# Mutating an antibody Fv against a YwbE family protein

The surface covered by this antibody was made of short strands and their connecting loops, where exposed backbone lay among arginine, aspartate and threonine side chains. It belonged to a YwbE family protein from Desulfocurvibacter africanus. All structures and mutation effects described here came from computation, and none was measured in an experiment.

Target sequence: MQEHLKPNRCYSKPTKDMNVAFDNRKRDDCKPGRRVQIVLKQDQRTGRTVAGIIGQVLTSSPYHSRGIKVRLTDGRVGRVAHFEEDDAAKNHSS

Starting Fv: VH: EVQLQQPGPVLVKPGPSVKISCKASGFSITEYVMHWVKQSHGKSLEWIGLVFPANGVTYYNQQFKGKATLTVDTSSSTAYMDLNSLTSEDSAVYYCTRVHEDNSALDVWGTGTTVTVSS VL: QIVLTQSPALMAASPGEKVTITCSVSSSSKSIRIHWYQQKSETSPKPWIYGASNLTSGVPVRFSGSGSGTSYSLTISSMEAEDAATYYCQQSLHVFRTFGGGTKLEIK

In silico complex, binder last:
């Protein structure tokens, strides 16, 4: 049915997606492996976002009003603006 | 001044392993993602995998799973790639690279290590 | 599995000629980024063009990149001897990186 980056029982991201939307300003919601849209430094004035997968969380505090800063798996750095549905999450028992 | 220094050419026998170092200078290795790339003689570039030095997370090209192991020693600012079970097909130039944090290109390349597996 | 196909594999150009090198991508996605690298004999690759069309610092303005979707190109408006090299396109899509087979460009 589903395609994943690895072929085994690819686990969906954290279980919080059932009743509560993830909050881009909370460090605990910005887990490595989650699909997000981020705002790059060069795009801060426009608010333009790029899609990616969180590889590393850079913000040390549990909350940041402009969004948690992350490094994507493609190496780019920016603040999380939105969480995306991903194919693994859609293939959950939703 | 931003540099990735790798050892010079190595000649090894089939069967054992080799560990290739990649010493970063001029930047903090924990602030970047590091990649490894294989270049077969005069030809294609193949992506091997990546490591996040800050948290040790790795991702591998499926073709290199079980062949390559990527590690980092943050205290010495050095990334490592271990190639096991060497065969002549492992003879190549191996590069470590850094990813540009704004544009995602591989912006700094190591000096390259030529591995020759002789029978 | 993204495949990048570069064309031509080998070409030569005289000084002053316009050169175009192509890179075809087997499938498209909004998240795919295409980069180009220049590699001269016995040296490491150098970043040359990022995000399809942006020159890296120090790259002569006679170089340009273009393309979208599944078709990308690198163009040299007027060939110079120092441009003789092998050029590689590369896609980045999240974790994955895939390189084209390269185009060796020689000076006539």

Numbering runs sequentially along each chain and follows no antibody scheme. Antibody residues are marked VH or VL.

At the start, VH E31, V33 and E101 surrounded target R71, while VH F52, VH Y59 and VL V95 gathered around target T73. VL H94 and R97 hydrogen-bonded to the backbone of target D74. Each mutant was made from the best design so far, called the reference, and compared with it.

## 1. VH N103->F

VH N103->F, in CDR-H3, was predicted to be tolerated, and the reference stayed the same. The asparagine had only grazed target R76, and the phenylalanine did no more. An aromatic ring can stack against arginine, but this position seemed too peripheral to allow it.

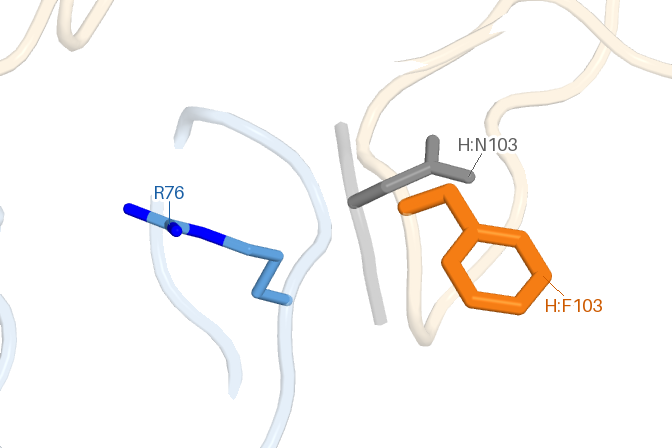
VH N103->F is shown near target R76, with the old side chain in gray, the new one in orange and target residues in blue. Each close-up shows one of several predicted models, with close polar atoms joined by dashes; the text counts only contacts that most of the models share.

## 2. VL V95->T

VL V95->T, in CDR-L3, was predicted to strengthen binding. Valine had simply rested against target T73. Threonine kept that packing and added hydrogen bonding to T73, through both its side chain and the backbone. It has nearly the shape of valine, with a hydroxyl replacing a methyl, so it probably satisfied a polar neighbor without disturbing the fit. This mutant became the reference.

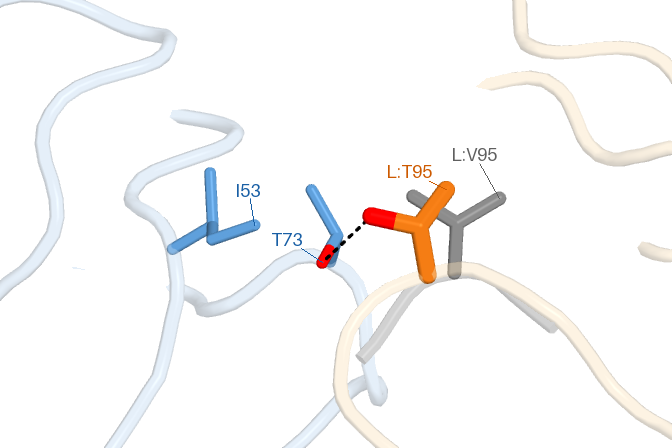
VL V95->T is shown with target I53 and T73.

## 3. VH L50->Y and VH E101->H

Together, VH L50->Y and VH E101->H were predicted to weaken binding and were not kept. In CDR-H3, histidine preserved the backbone hydrogen bond to target V77 and packed against it, but lost the glutamate's salt bridge to target R71. In CDR-H2, tyrosine only brushed target L5 and T73.

VH D102 gained contact with target Q42, but VH F52 and Y59 left target T73, and VH N55 lost its bond to target G55. Either the missing charge or the added bulk could have been responsible.

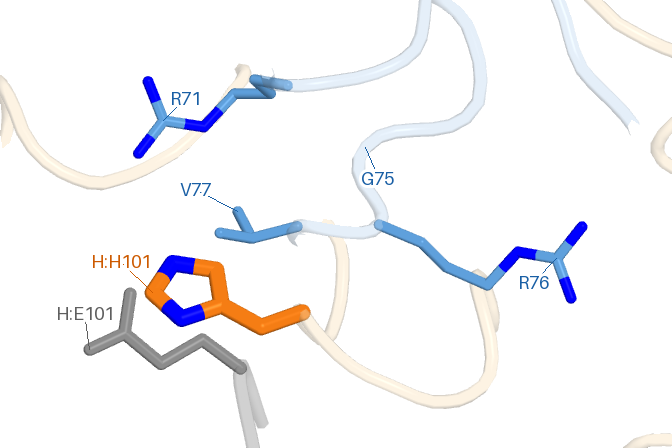
VH E101->H is shown with target R71, G75, R76 and V77.

## 4. VH Y32->E

The CDR-H1 mutation VH Y32->E left predicted binding about the same and was not adopted. Tyrosine had lain at the fringe of target R71, and glutamate made no lasting target contact. VL T95 also lost its backbone bond to target T73. Placing an acid near an arginine was not enough to produce a salt bridge.

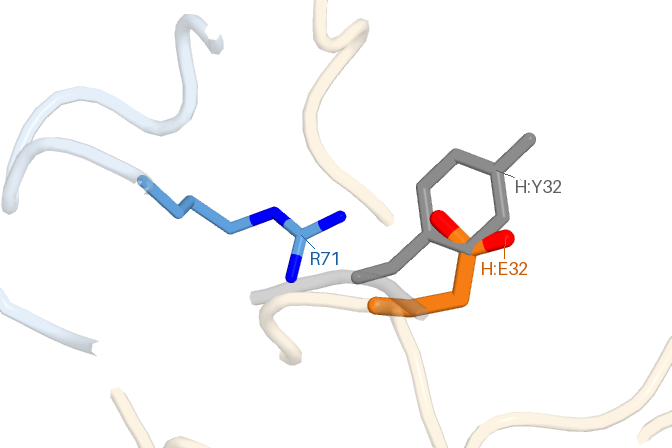
VH Y32->E is shown with target R71.

## 5. VL T95->L

VL T95->L was predicted to be severely damaging, so threonine stayed. Leucine still leaned on target T73 but made no hydrogen bonds to it. Other contacts disappeared too: VH N55 with target G55, VH Y59 with target T73, and VL H94 with target A51. Since valine had supported the VH contacts without a hydroxyl, leucine's longer, differently branched shape was probably part of the problem.

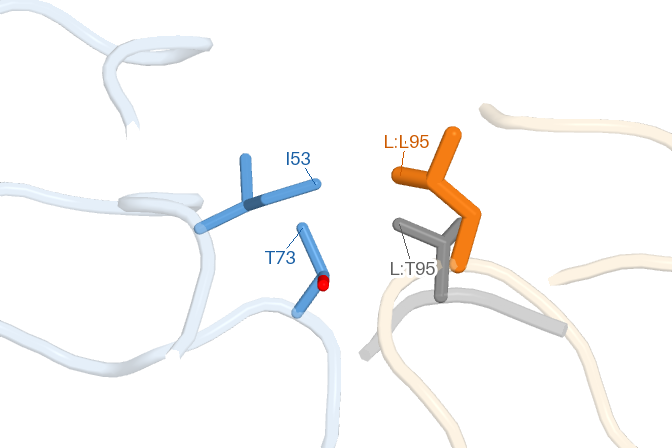
VL T95->L is shown with target I53 and T73.

## 6. VH Y59->L and VH E101->L

A large loss of binding was predicted for VH Y59->L with VH E101->L, and the pair was discarded. The mutant could not be placed reliably on the target, so its contacts were unknown. It had given up an aromatic ring against target T73 and the acid paired with target R71, and either loss may have mattered.

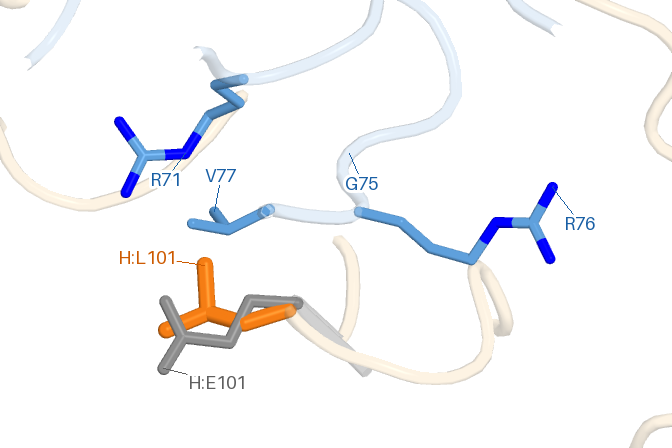
VH E101->L is laid onto the reference pose, with target R71, G75, R76 and V77.

## 7. VH L50->I and VH H100->V

The combination of VH L50->I and VH H100->V was predicted to be damaging and was dropped. Isoleucine sat more firmly against target T73 than leucine had, while valine, like histidine, only skimmed target G75.

VH S104 gained a hydrogen bond to the target D74 backbone but left target R76. VH E101 lost its backbone bond to target V77, and VL H94 lost a hydrogen bond to target R35. Closer packing at one site apparently did not compensate for these losses.

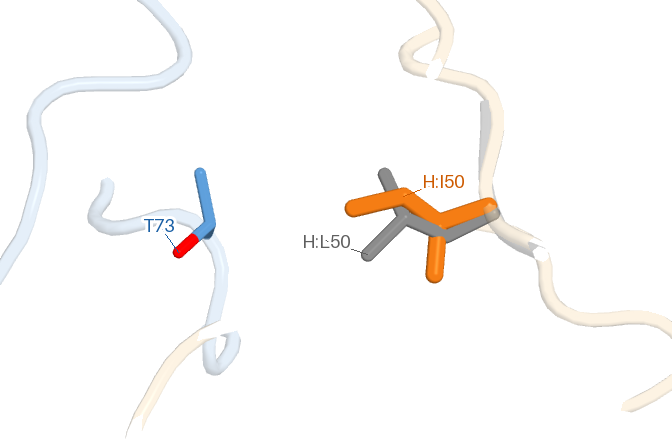
VH L50->I is shown with target T73, with the reference laid onto the new pose.

## 8. VH E31->W, VH F52->A and VH E101->K

VH E31->W, VH F52->A and VH E101->K were predicted to weaken binding greatly and were rejected. No dependable bound arrangement emerged. All three original residues had contacted target R71: E31 by a backbone hydrogen bond, E101 by a salt bridge, and F52 with a ring that also covered target G55, Q56 and T73. Removing the ring and reversing the charge beside an arginine were plausible causes, though neither was isolated.

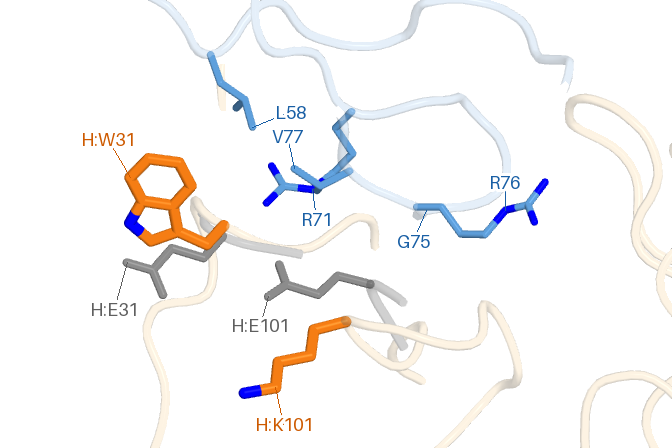
VH E31->W and E101->K are laid onto the reference pose, with target L58, R71, G75, R76 and V77.

## 9. VH N55->H, VH E101->Y and VH N103->G

The mutant carrying VH N55->H, VH E101->Y and VH N103->G was predicted to bind far more weakly, and the reference stood. Its position on the target was too uncertain for contacts to be read. N55 had hydrogen-bonded to the target G55 backbone, whereas N103 had been marginal. Tyrosine could not supply the negative charge of E101, a likely contributor, though the other mutations may have shared the blame.

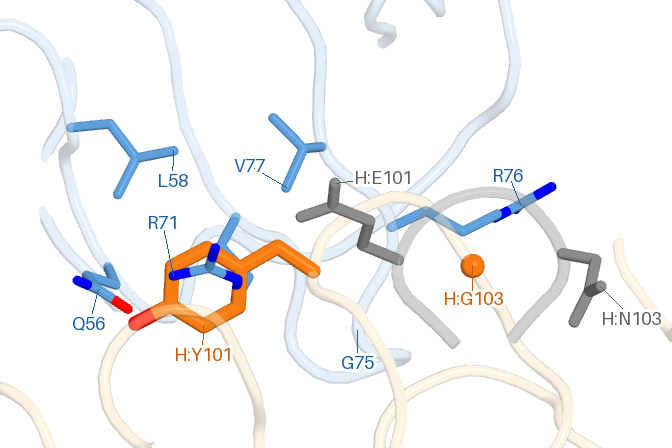
VH E101->Y and N103->G are laid onto the reference pose, with target residues including R71, R76 and V77.

## 10. VH T30->V, VH F52->Y and VH N55->F

VH T30->V, VH F52->Y and VH N55->F were predicted to be highly damaging and were not retained. Valine lost threonine's faint contact with target Q56 and R71. Tyrosine kept only R71 from the broad patch that F52 had covered. F55 lay against target Q56, but its ring could not replace asparagine's hydrogen bond to target G55.

The antibody shifted, gaining contact between VH D102 and target Q42 and a main-chain bond between VL T95 and target T73. VH Y59 left T73, and VL H94 left target R35 and A51. CDR-H2 may have lacked room for the larger side chains.

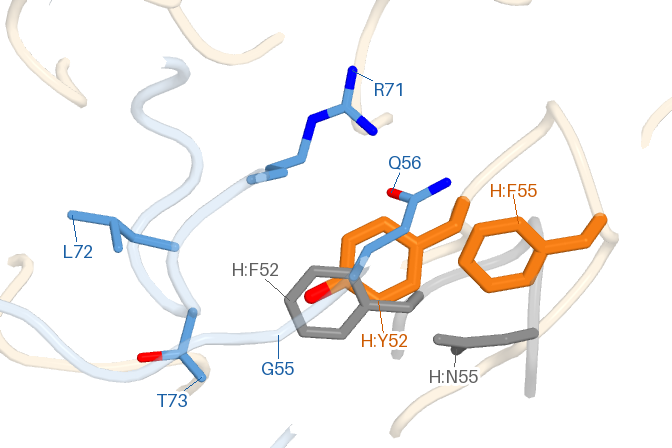
VH F52->Y and N55->F are shown with target G55, Q56, R71, L72 and T73.

## 11. VH S104->A and VL T95->N

Pairing VH S104->A with VL T95->N was predicted to weaken binding, and neither was carried forward. Alanine met target D74 and R76 as serine had. Asparagine, although polar, lost the hydrogen bonding to target T73 and scarcely reached it, and VL H94 left target A51. These contacts pointed toward VL position 95, suggesting that polarity helped there only with a suitable shape.

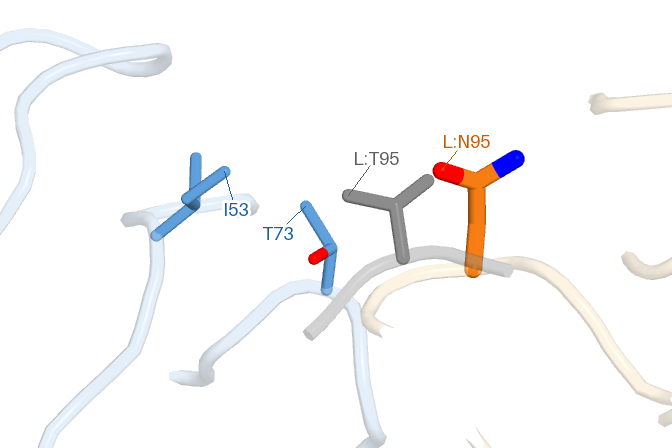
VL T95->N is shown with target I53 and T73.

## 12. VH H100->F, VH D102->A and VL R97->S

As a set, VH H100->F, VH D102->A and VL R97->S were predicted to be damaging and were set aside. None of the new residues held a target contact. The two VH positions had touched only lightly before, but VL R97 had hydrogen-bonded to the target D74 backbone, which serine was probably too short to reach.

VH S104 picked up a bond to that backbone while leaving target R76. VH V99 and E101 lost their packing on target G75 and backbone bond to target V77, respectively.

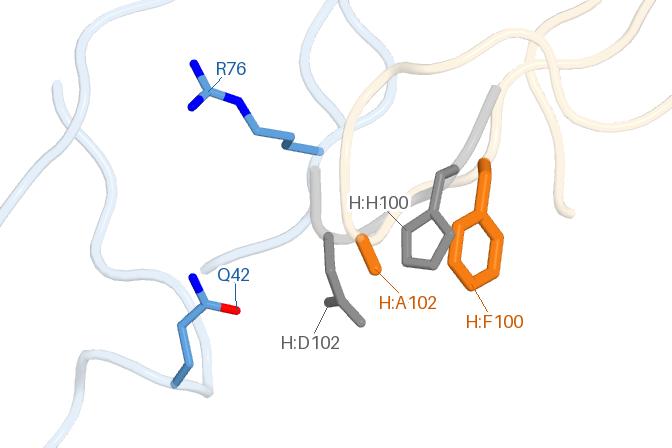
VH D102->A and H100->F are shown with target Q42 and R76.

## 13. VH H100->D and VL S92->N

VH H100->D with VL S92->N was predicted to be advantageous, making this mutant the new reference. Aspartate lightly touched target R76 as well as G75, and asparagine came just within reach of target D74, which serine had not contacted.

Meanwhile, VL H94 lost its hydrogen bonds to target R35 and D74, and VL T95 lost its backbone bond to target T73. An acid near R76 may have improved the charge balance, but the contacts did not explain the gain.

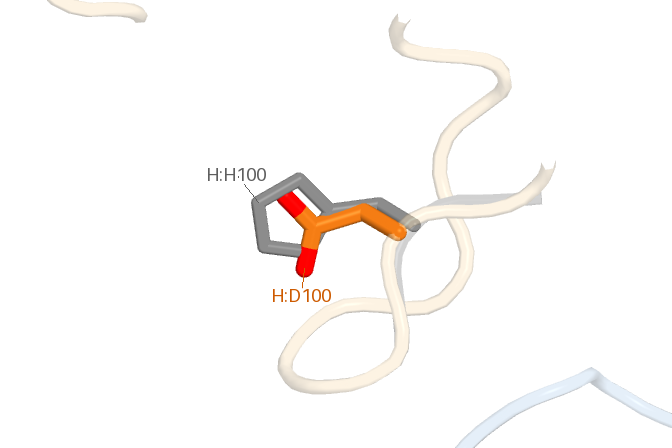
VH H100->D is shown, with no target residue close enough to be drawn.

## 14. VH V99->K

On its own, VH V99->K was predicted to weaken binding sharply, so valine remained. It had nestled against target G75, and the lysine mutant had no trustworthy bound structure. Glycine lets a partner approach the backbone closely, and a long, charged side chain probably fitted poorly there, especially with target arginines nearby.

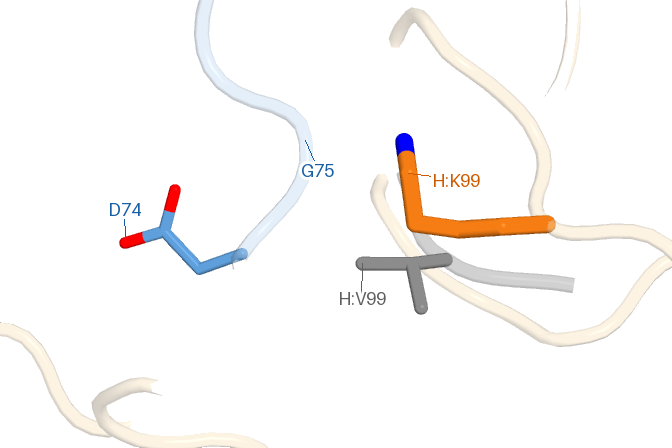
VH V99->K is shown with target D74 and G75.

## 15. VH V57->I, VH S104->G and VL R33->K

Stronger binding was predicted for VH V57->I, VH S104->G and VL R33->K, and all three entered the reference. In CDR-H2, isoleucine reached target P32, which valine had not. In CDR-L1, arginine had merely sat near the like charge of target R76. Lysine remained near that charge but packed against R76 and D74 and formed a salt bridge with D74.

Glycine largely withdrew from those same target residues, perhaps making room for the lysine. VL H94 also regained its backbone bond to D74. No single mutation could be given the credit.

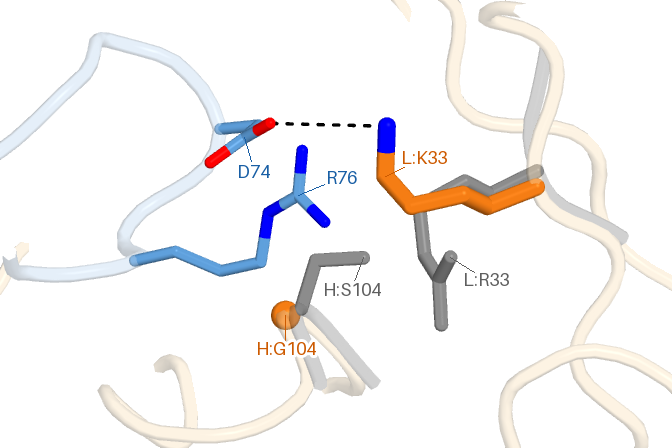
VL R33->K and VH S104->G are shown with target D74 and R76.

## 16. VH Y32->Q, VH G104->R and VL K33->I

VH Y32->Q, VH G104->R and VL K33->I were predicted to be tolerated, with no clear gain, so the reference was kept. Glutamine and isoleucine made no persistent target contact. VH R104 took over the lysine's role, lying against target D74 and R76 and forming a salt bridge with D74.

The antibody shifted, losing hydrogen bonds from VH E101 to target V77 and from VL H94 and R97 to D74. The outcome suggested that either chain could supply D74 with a positive partner.

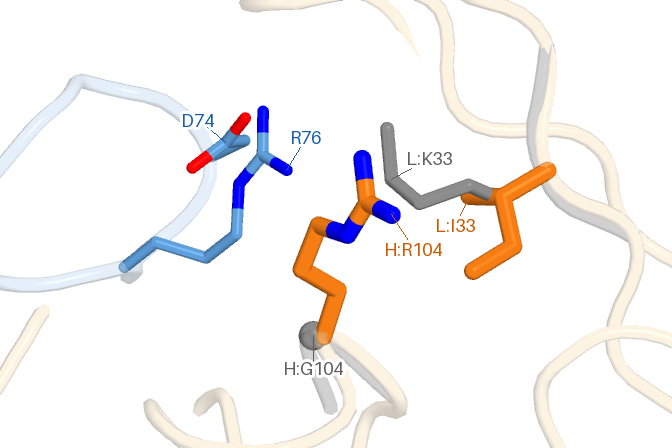
VH G104->R and VL K33->I are shown with target D74 and R76, with the reference laid onto the new pose.

## The resulting design

Mutant 15 was the best overall, with a confidently modelled interface and predicted binding far stronger than at the start. It carried VH V57->I, H100->D and S104->G, and VL R33->K, S92->N and V95->T.

Final Fv: VH: EVQLQQPGPVLVKPGPSVKISCKASGFSITEYVMHWVKQSHGKSLEWIGLVFPANGITYYNQQFKGKATLTVDTSSSTAYMDLNSLTSEDSAVYYCTRVDEDNGALDVWGTGTTVTVSS VL: QIVLTQSPALMAASPGEKVTITCSVSSSSKSIKIHWYQQKSETSPKPWIYGASNLTSGVPVRFSGSGSGTSYSLTISSMEAEDAATYYCQQNLHTFRTFGGGTKLEIK

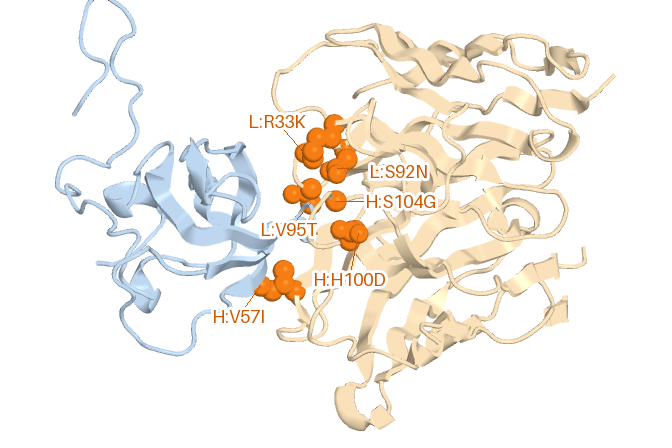
The whole final complex is shown with the target in pale blue, the antibody in pale orange and side chains that differ from the start as orange spheres.

## What this target wants from a binder

The predictions favored an interface centered on target R71 through V77. Target R71 was best served by an acid at VH 101, supported by VH E31, V33 and F52. Every mutant lacking VH E101 fared worse, although each carried other mutations. At target T73, the clearest preference was for a small, branched hydroxyl side chain, VL T95, alongside the rings of VH F52 and Y59.

For target D74, the favored design offered a positive partner, VL K33, with VL H94 and R97 bonding to the backbone. It also placed compact, nonpolar VH V99 against target G75, VH N55 against the target G55 backbone, and VH I57 against target P32.

The predictions argued against leucine at VL 95 and lysine at VH 99. Less directly, they disfavored removing the acid at VH 101, shortening VL R97 or enlarging VH 52 and 55. The substitutions tried at the peripheral positions VH 32 and 103 offered no predicted gain.